# Substitutions in a nanobody modelled against a resolvase domain

The target is the N-terminal domain of a bacterial resolvase.

Target sequence: MFRAGLYARVSTDDQQTMPLQIRALREYTVRRGWMIALQVKEIGSGASERQLREKLLEAARRREIDVVLVWRLDRWGRSVADLLATLQELEHLGVGFVSLTEALDL

Starting nanobody, numbered sequentially rather than by an antibody scheme: DVQLQESGGGLVQAGGSLRLSCAASGSLLSMFEVGWWRQAPGKEREFVARIVRGRPPYLADSVKGRFTISIDSAENTLALQMNRLKPEDTAVYYCFAIRYRDYWGQGTQVTVSS

All structures and outcomes here are computed predictions, not experimental measurements.

1. Arg53Lys/Arg55Trp, in CDR2, underperforms the starting design in silico. In that design, the first baseline, Arg53 forms a salt bridge with target Glu91, while Arg55 lies against target Asp66 and pairs with its charge. The candidate has no reliable pose. Lysine shortens one cation and tryptophan removes the other, so either could be responsible.

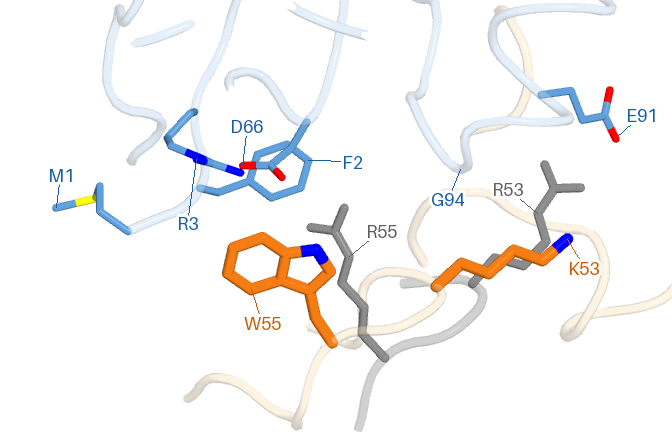
Arg53Lys/Arg55Trp near target Phe2, Asp66 and Glu91, with old side chains gray, new ones orange and target residues blue. Here and below, any dashes link polar atoms that lie close in one sampled model; the text counts only contacts that most of the models share.

2. Ile98Val, in CDR3, is predicted to strengthen binding and becomes the baseline. Isoleucine grazes target Tyr28, Arg32, Trp34 and Val98; the smaller valine brushes only Arg32 and Val98 of these. Binder Tyr100 also loses contact with target Leu106. The contacts do not explain the gain.

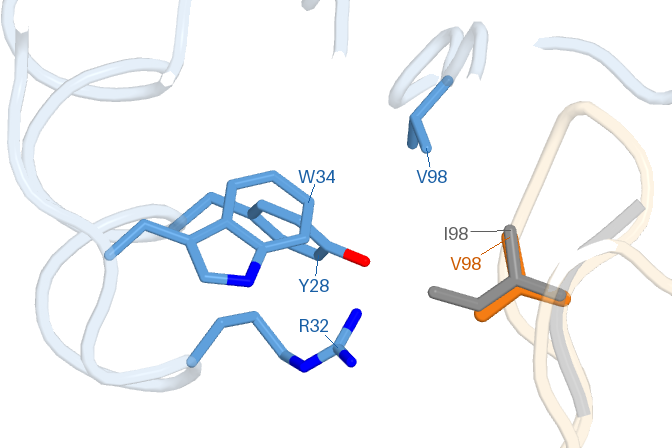
Ile98Val with target Tyr28, Arg32, Trp34 and Val98.

3. Phe96His, at the base of CDR3, is predicted to be harmful. Phenylalanine rests against target Arg32, which the more polar histidine hardly reaches. That arginine trades its salt bridge with binder Glu33 for one with binder Asp102, and its backbone accepts a hydrogen bond from binder Arg50. These new links apparently fail to offset the losses.

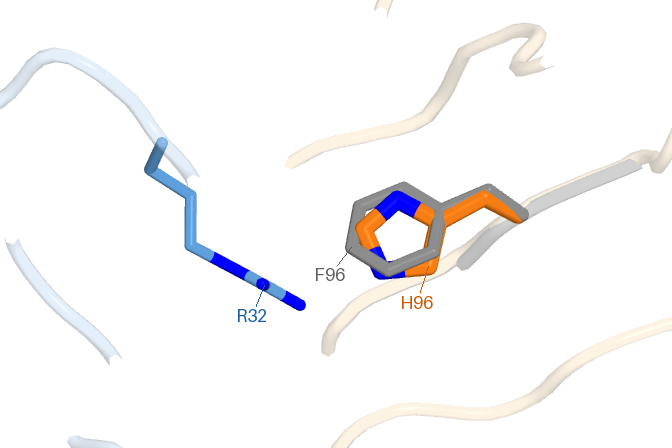
Phe96His with target Arg32.

4. Tyr100Asp, in CDR3, is predicted to diminish binding greatly. Tyrosine packs against target Leu87, Phe97 and Leu104 and makes a backbone hydrogen bond with target Ser99. With aspartate, the complex cannot be modelled confidently. A short, charged side chain is probably a poor match for this hydrophobic patch.

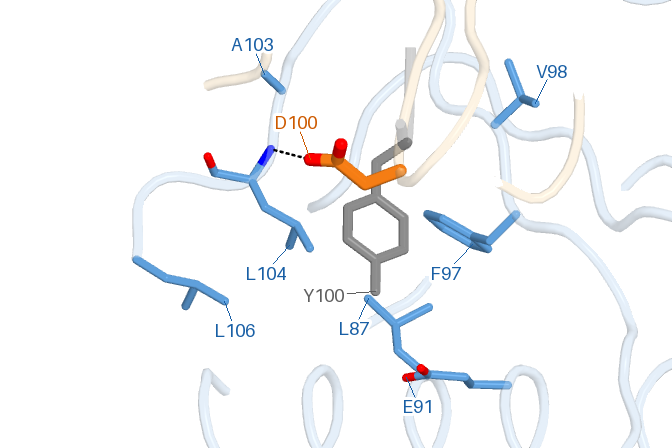
Tyr100Asp with target Leu87, Glu91, Phe97 and Leu104.

5. Phe96Gly/Tyr100Ser, in CDR3, underperforms in silico. Gly96 gives up nearly all contact with target Arg32. Ser100 keeps the backbone bond to target Ser99, touches target Ala103 and Leu104 and hydrogen-bonds to the Leu104 backbone, but leaves target Leu87 and Phe97. Binder Glu33 gains contacts with target Trp34, and framework Trp37 bonds to the backbone of target Arg31. Lost aromatic packing at either position may outweigh these additions.

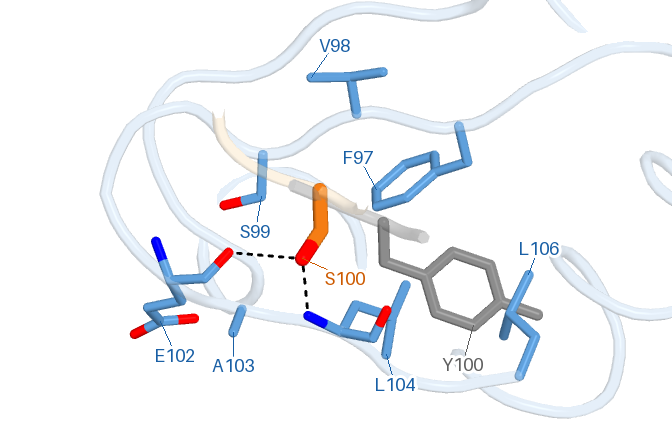
Tyr100Ser with target Phe97, Ser99, Ala103 and Leu104.

6. Arg55Glu/Tyr100Ile, spanning CDR2 and CDR3, is predicted to weaken binding sharply. The baseline's Arg55 contacts target Phe2 and Asp66, and its Tyr100 covers the hydrophobic patch; the candidate finds no dependable pose. Glutamate could repel Asp66, and branched isoleucine may fit the patch less well than a flat ring, but the two effects cannot be separated.

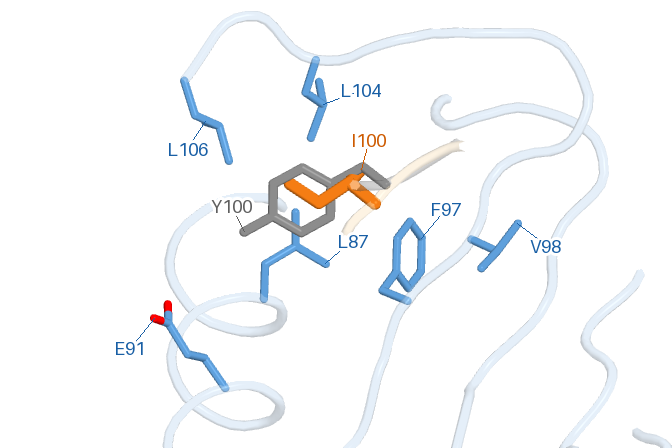
Tyr100Ile with target Leu87, Phe97 and Leu104.

7. Glu33Asp, in CDR1, underperforms by a wide margin in silico. Glutamate forms a salt bridge with target Arg32, whereas the aspartate candidate cannot be placed with confidence. The charge is unchanged, which suggests that side-chain length matters: one methylene fewer may leave the carboxylate poorly positioned.

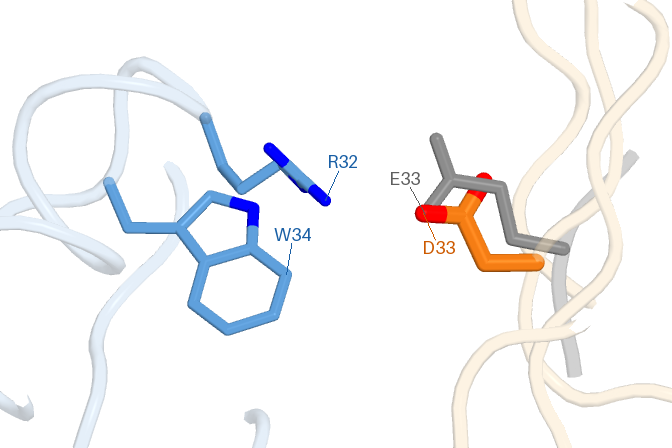
Glu33Asp with target Arg32 and Trp34.

8. Arg55His, in CDR2, is predicted to diminish binding. Arginine touches target Phe2 and forms a salt bridge with target Asp66, but histidine holds no consistent contact, probably because it is shorter and mostly uncharged. In CDR3, Tyr100 also loses target Leu104, and Arg101 loses target Ala103.

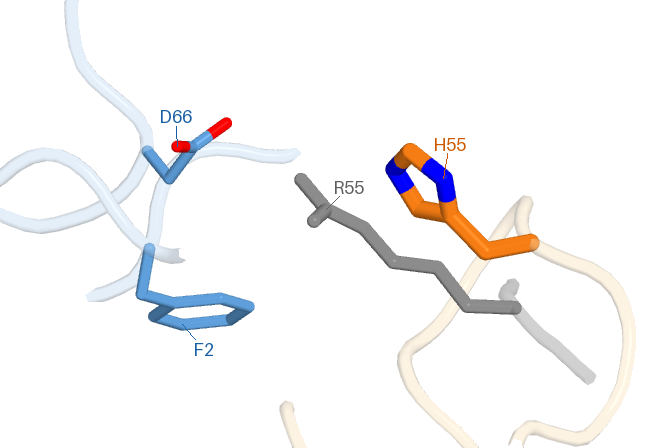
Arg55His with target Phe2 and Asp66.

9. Asp102Arg/Tyr103Phe, in CDR3, is predicted to be very harmful. The original residues only skim target Tyr28 and Ala103, respectively, yet no reliable pose survives their replacement. Such light contacts explain little, although reversing the charge at binder position 102 could cause repulsion from nearby target Arg32.

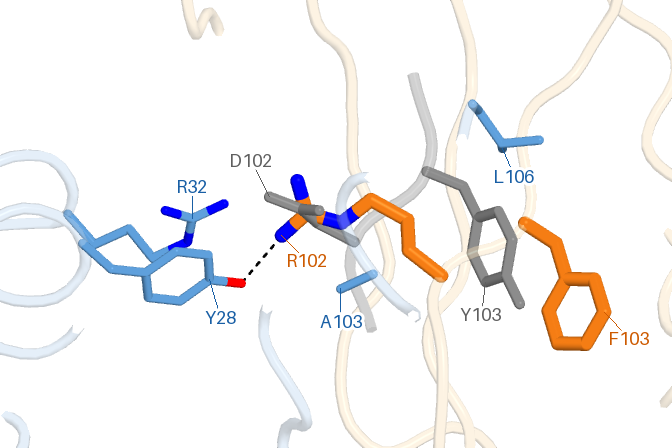
Asp102Arg/Tyr103Phe with target Tyr28, Arg32 and Ala103.

10. Arg55Lys, in CDR2, is predicted to weaken binding. Lysine keeps the positive charge but only grazes target Phe2 and Asp66, and the salt bridge disappears. Charge alone therefore seems insufficient; the site probably favors arginine's longer reach and broad guanidinium group.

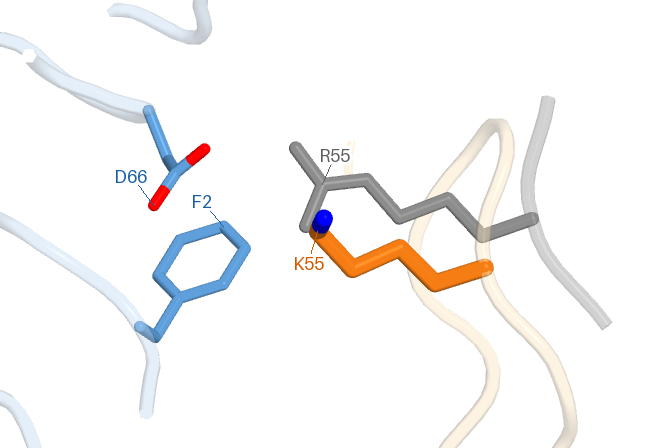
Arg55Lys with target Phe2 and Asp66.

11. Glu33Met/Arg101Tyr, in CDR1 and CDR3, outperforms the baseline in silico and replaces it. Met33 exchanges the salt bridge to target Arg32 for packing against target Phe2 and Trp34, aromatic partners suited to a flexible, nonpolar chain. Arg101 contacts target Glu102 and Ala103, and Tyr101 extends this to Leu100 and Thr101 of the same loop. Binder Asp102 now pairs with target Arg32, binder Phe96 loses its packing there, and binder Tyr100 hydrogen-bonds to target Glu91. Broader packing plausibly helps, but neither substitution can be credited alone.

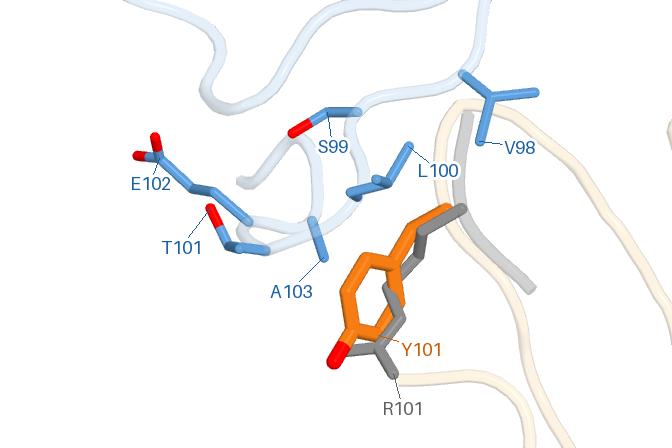
Arg101Tyr with target Leu100, Thr101, Glu102 and Ala103.

12. Val98Ile, which restores the original CDR3 residue, is predicted to boost binding and is carried forward. Valine packs against target Val98, while isoleucine lightly touches that residue and target Tyr28 and Trp34. Binder Arg55 loses contact with target Phe2. Because the opposite substitution is favored in candidate 2, the preference seems to depend on the surrounding residues; the contacts offer no clear reason.

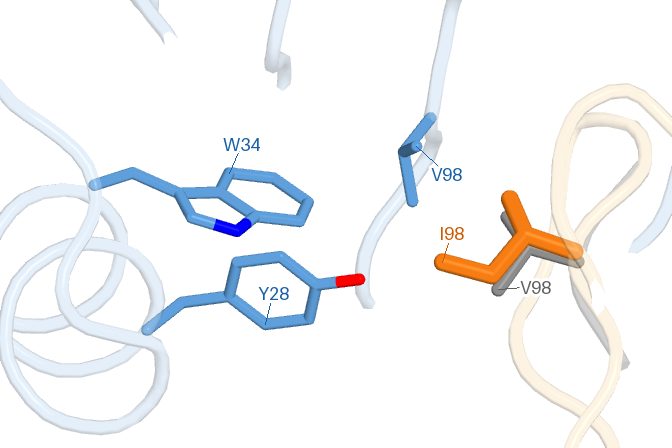
Val98Ile with target Tyr28, Trp34 and Val98.

13. Tyr103Arg, at the end of CDR3, underperforms in silico. Tyrosine brushes target Ala103, and arginine instead brushes target Leu104. The larger change involves binder Tyr101, which loses target Leu100 and Thr101. Tyr103 may therefore matter mainly by supporting the shape of its own loop.

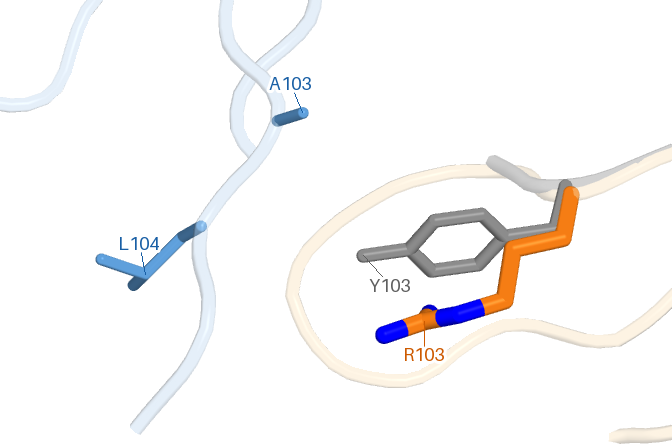
Tyr103Arg with target Ala103 and Leu104.

14. Arg55Gly/Tyr103Asn, in CDR2 and CDR3, is predicted to weaken binding considerably. Neither new residue keeps a stable contact with the target. Glycine forfeits arginine's salt bridge to target Asp66 and its hydrogen bond to the backbone of target Gly94. Binder Tyr100 also loses its backbone bond to target Phe97, and binder Tyr101 leaves target Leu100, so both loops may contribute to the decline.

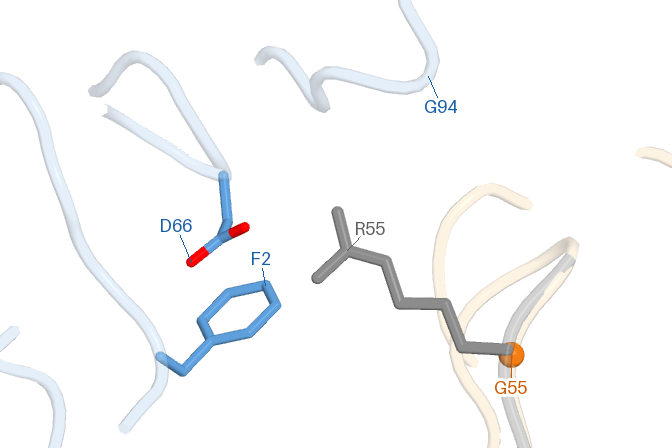
Arg55Gly with target Phe2, Asp66 and Gly94.

15. Phe32Gln, in CDR1, is predicted to be strongly harmful. Phenylalanine sits against target Phe2, Val67 and Gly96, and the glutamine candidate has no trustworthy pose. A polar amide probably cannot replace a flat hydrophobic ring on this nonpolar surface.

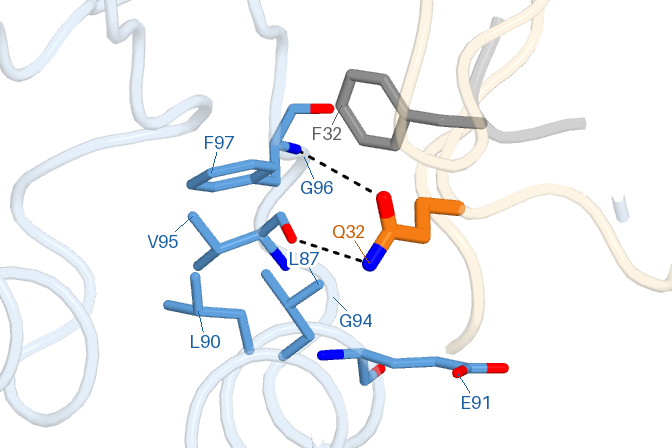
Phe32Gln with target Gly94, Val95, Gly96 and Phe97.

16. Asp102Ser, in CDR3, falls far short of the baseline in silico. Aspartate now packs against and hydrogen-bonds to target Tyr28, besides forming a salt bridge with target Arg32. With serine, no confident placement emerges. A short, neutral hydroxyl presumably cannot serve both partners as the carboxylate does.

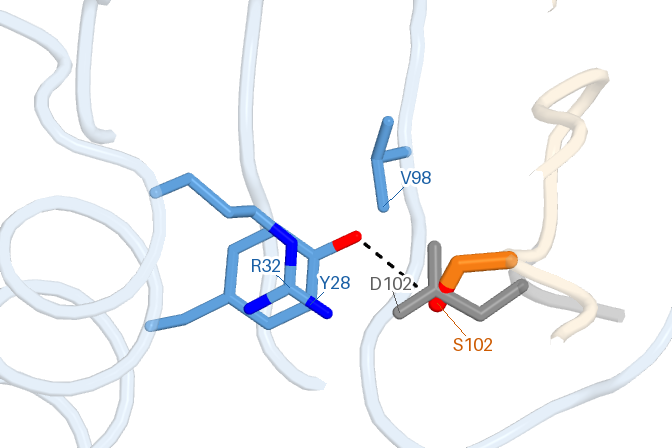
Asp102Ser with target Tyr28, Arg32 and Val98.

17. Ile98Leu/Asp102Arg, in CDR3, is predicted to diminish binding severely. The baseline has light contacts from Ile98 to target Tyr28, Trp34 and Val98, and polar bonds from Asp102 to target Tyr28 and Arg32; the candidate's pose is unreliable. Given candidate 16, losing the carboxylate could suffice, and arginine may add repulsion. Leucine's own effect is unknown.

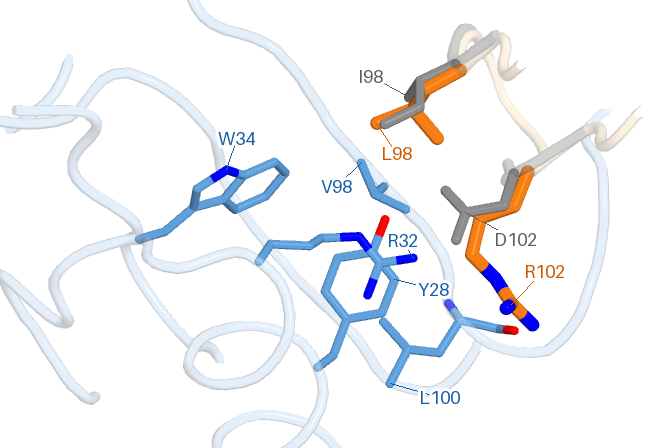
Ile98Leu/Asp102Arg laid onto the earlier design's pose, with target Tyr28, Arg32, Trp34 and Val98.

18. Arg53Tyr, in CDR2, is predicted to weaken binding. Arginine forms a salt bridge with Glu91 on a target helix, whereas tyrosine makes no lasting contact. The loss of that charge pairing is the likely cause.

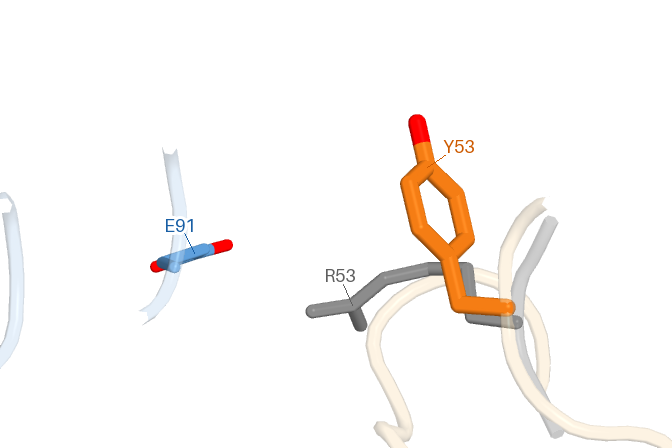
Arg53Tyr with target Glu91.

19. Arg99His, in CDR3, is predicted to be harmless but no better, and the baseline is retained. Histidine drops arginine's salt bridge to target Glu91 and makes no consistent contact, while binder Ile98 settles against target Trp34. This bridge appears more dispensable than that of binder Arg53, or the added packing compensates for it.

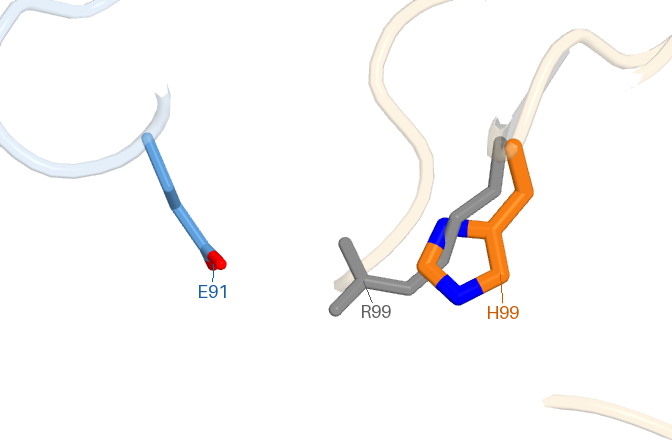
Arg99His with target Glu91.

The best design is candidate 12, which differs from the start only by Glu33Met/Arg101Tyr. It far outperforms the starting nanobody in silico, and its interface is modelled with confidence.

Final sequence: DVQLQESGGGLVQAGGSLRLSCAASGSLLSMFMVGWWRQAPGKEREFVARIVRGRPPYLADSVKGRFTISIDSAENTLALQMNRLKPEDTAVYYCFAIRYYDYWGQGTQVTVSS

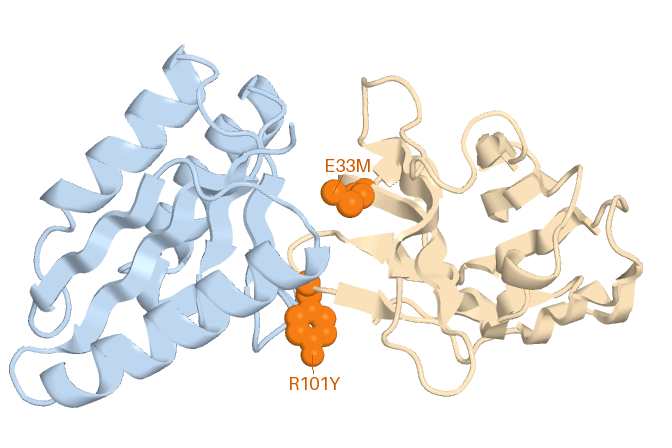
The final complex, with the target pale blue, the binder pale orange and the side chains that differ from the start as orange spheres.

For this target, the predictions favor aromatic residues on its nonpolar surfaces. Binder Phe32 covers target Phe2, Val67 and Gly96. Binder Tyr100 covers target Leu87, Phe97 and Leu104, while its backbone pairs with target Phe97 and Ser99. Binder Met33, against target Phe2 and Trp34, and binder Tyr101, along the target loop from Leu100 to Ala103, are favored as a pair. Binder Val52 and Trp37 add packing on target Phe2 and Arg32, respectively, but are not varied here.

Around this packing, the predictions favor specific charge pairs: binder Arg53 with target Glu91, binder Arg55 with target Asp66, and binder Asp102 with target Arg32, supported by target Tyr28. They also favor keeping binder Phe96 and Tyr103. Binder position 98 suits isoleucine or valine depending on context, and position 99 tolerates histidine. The changes they disfavor are small or polar replacements for binder Phe32 and Tyr100, aspartate at binder position 33, loss of the acid at position 102, and replacement of either CDR2 arginine, even by lysine at position 55.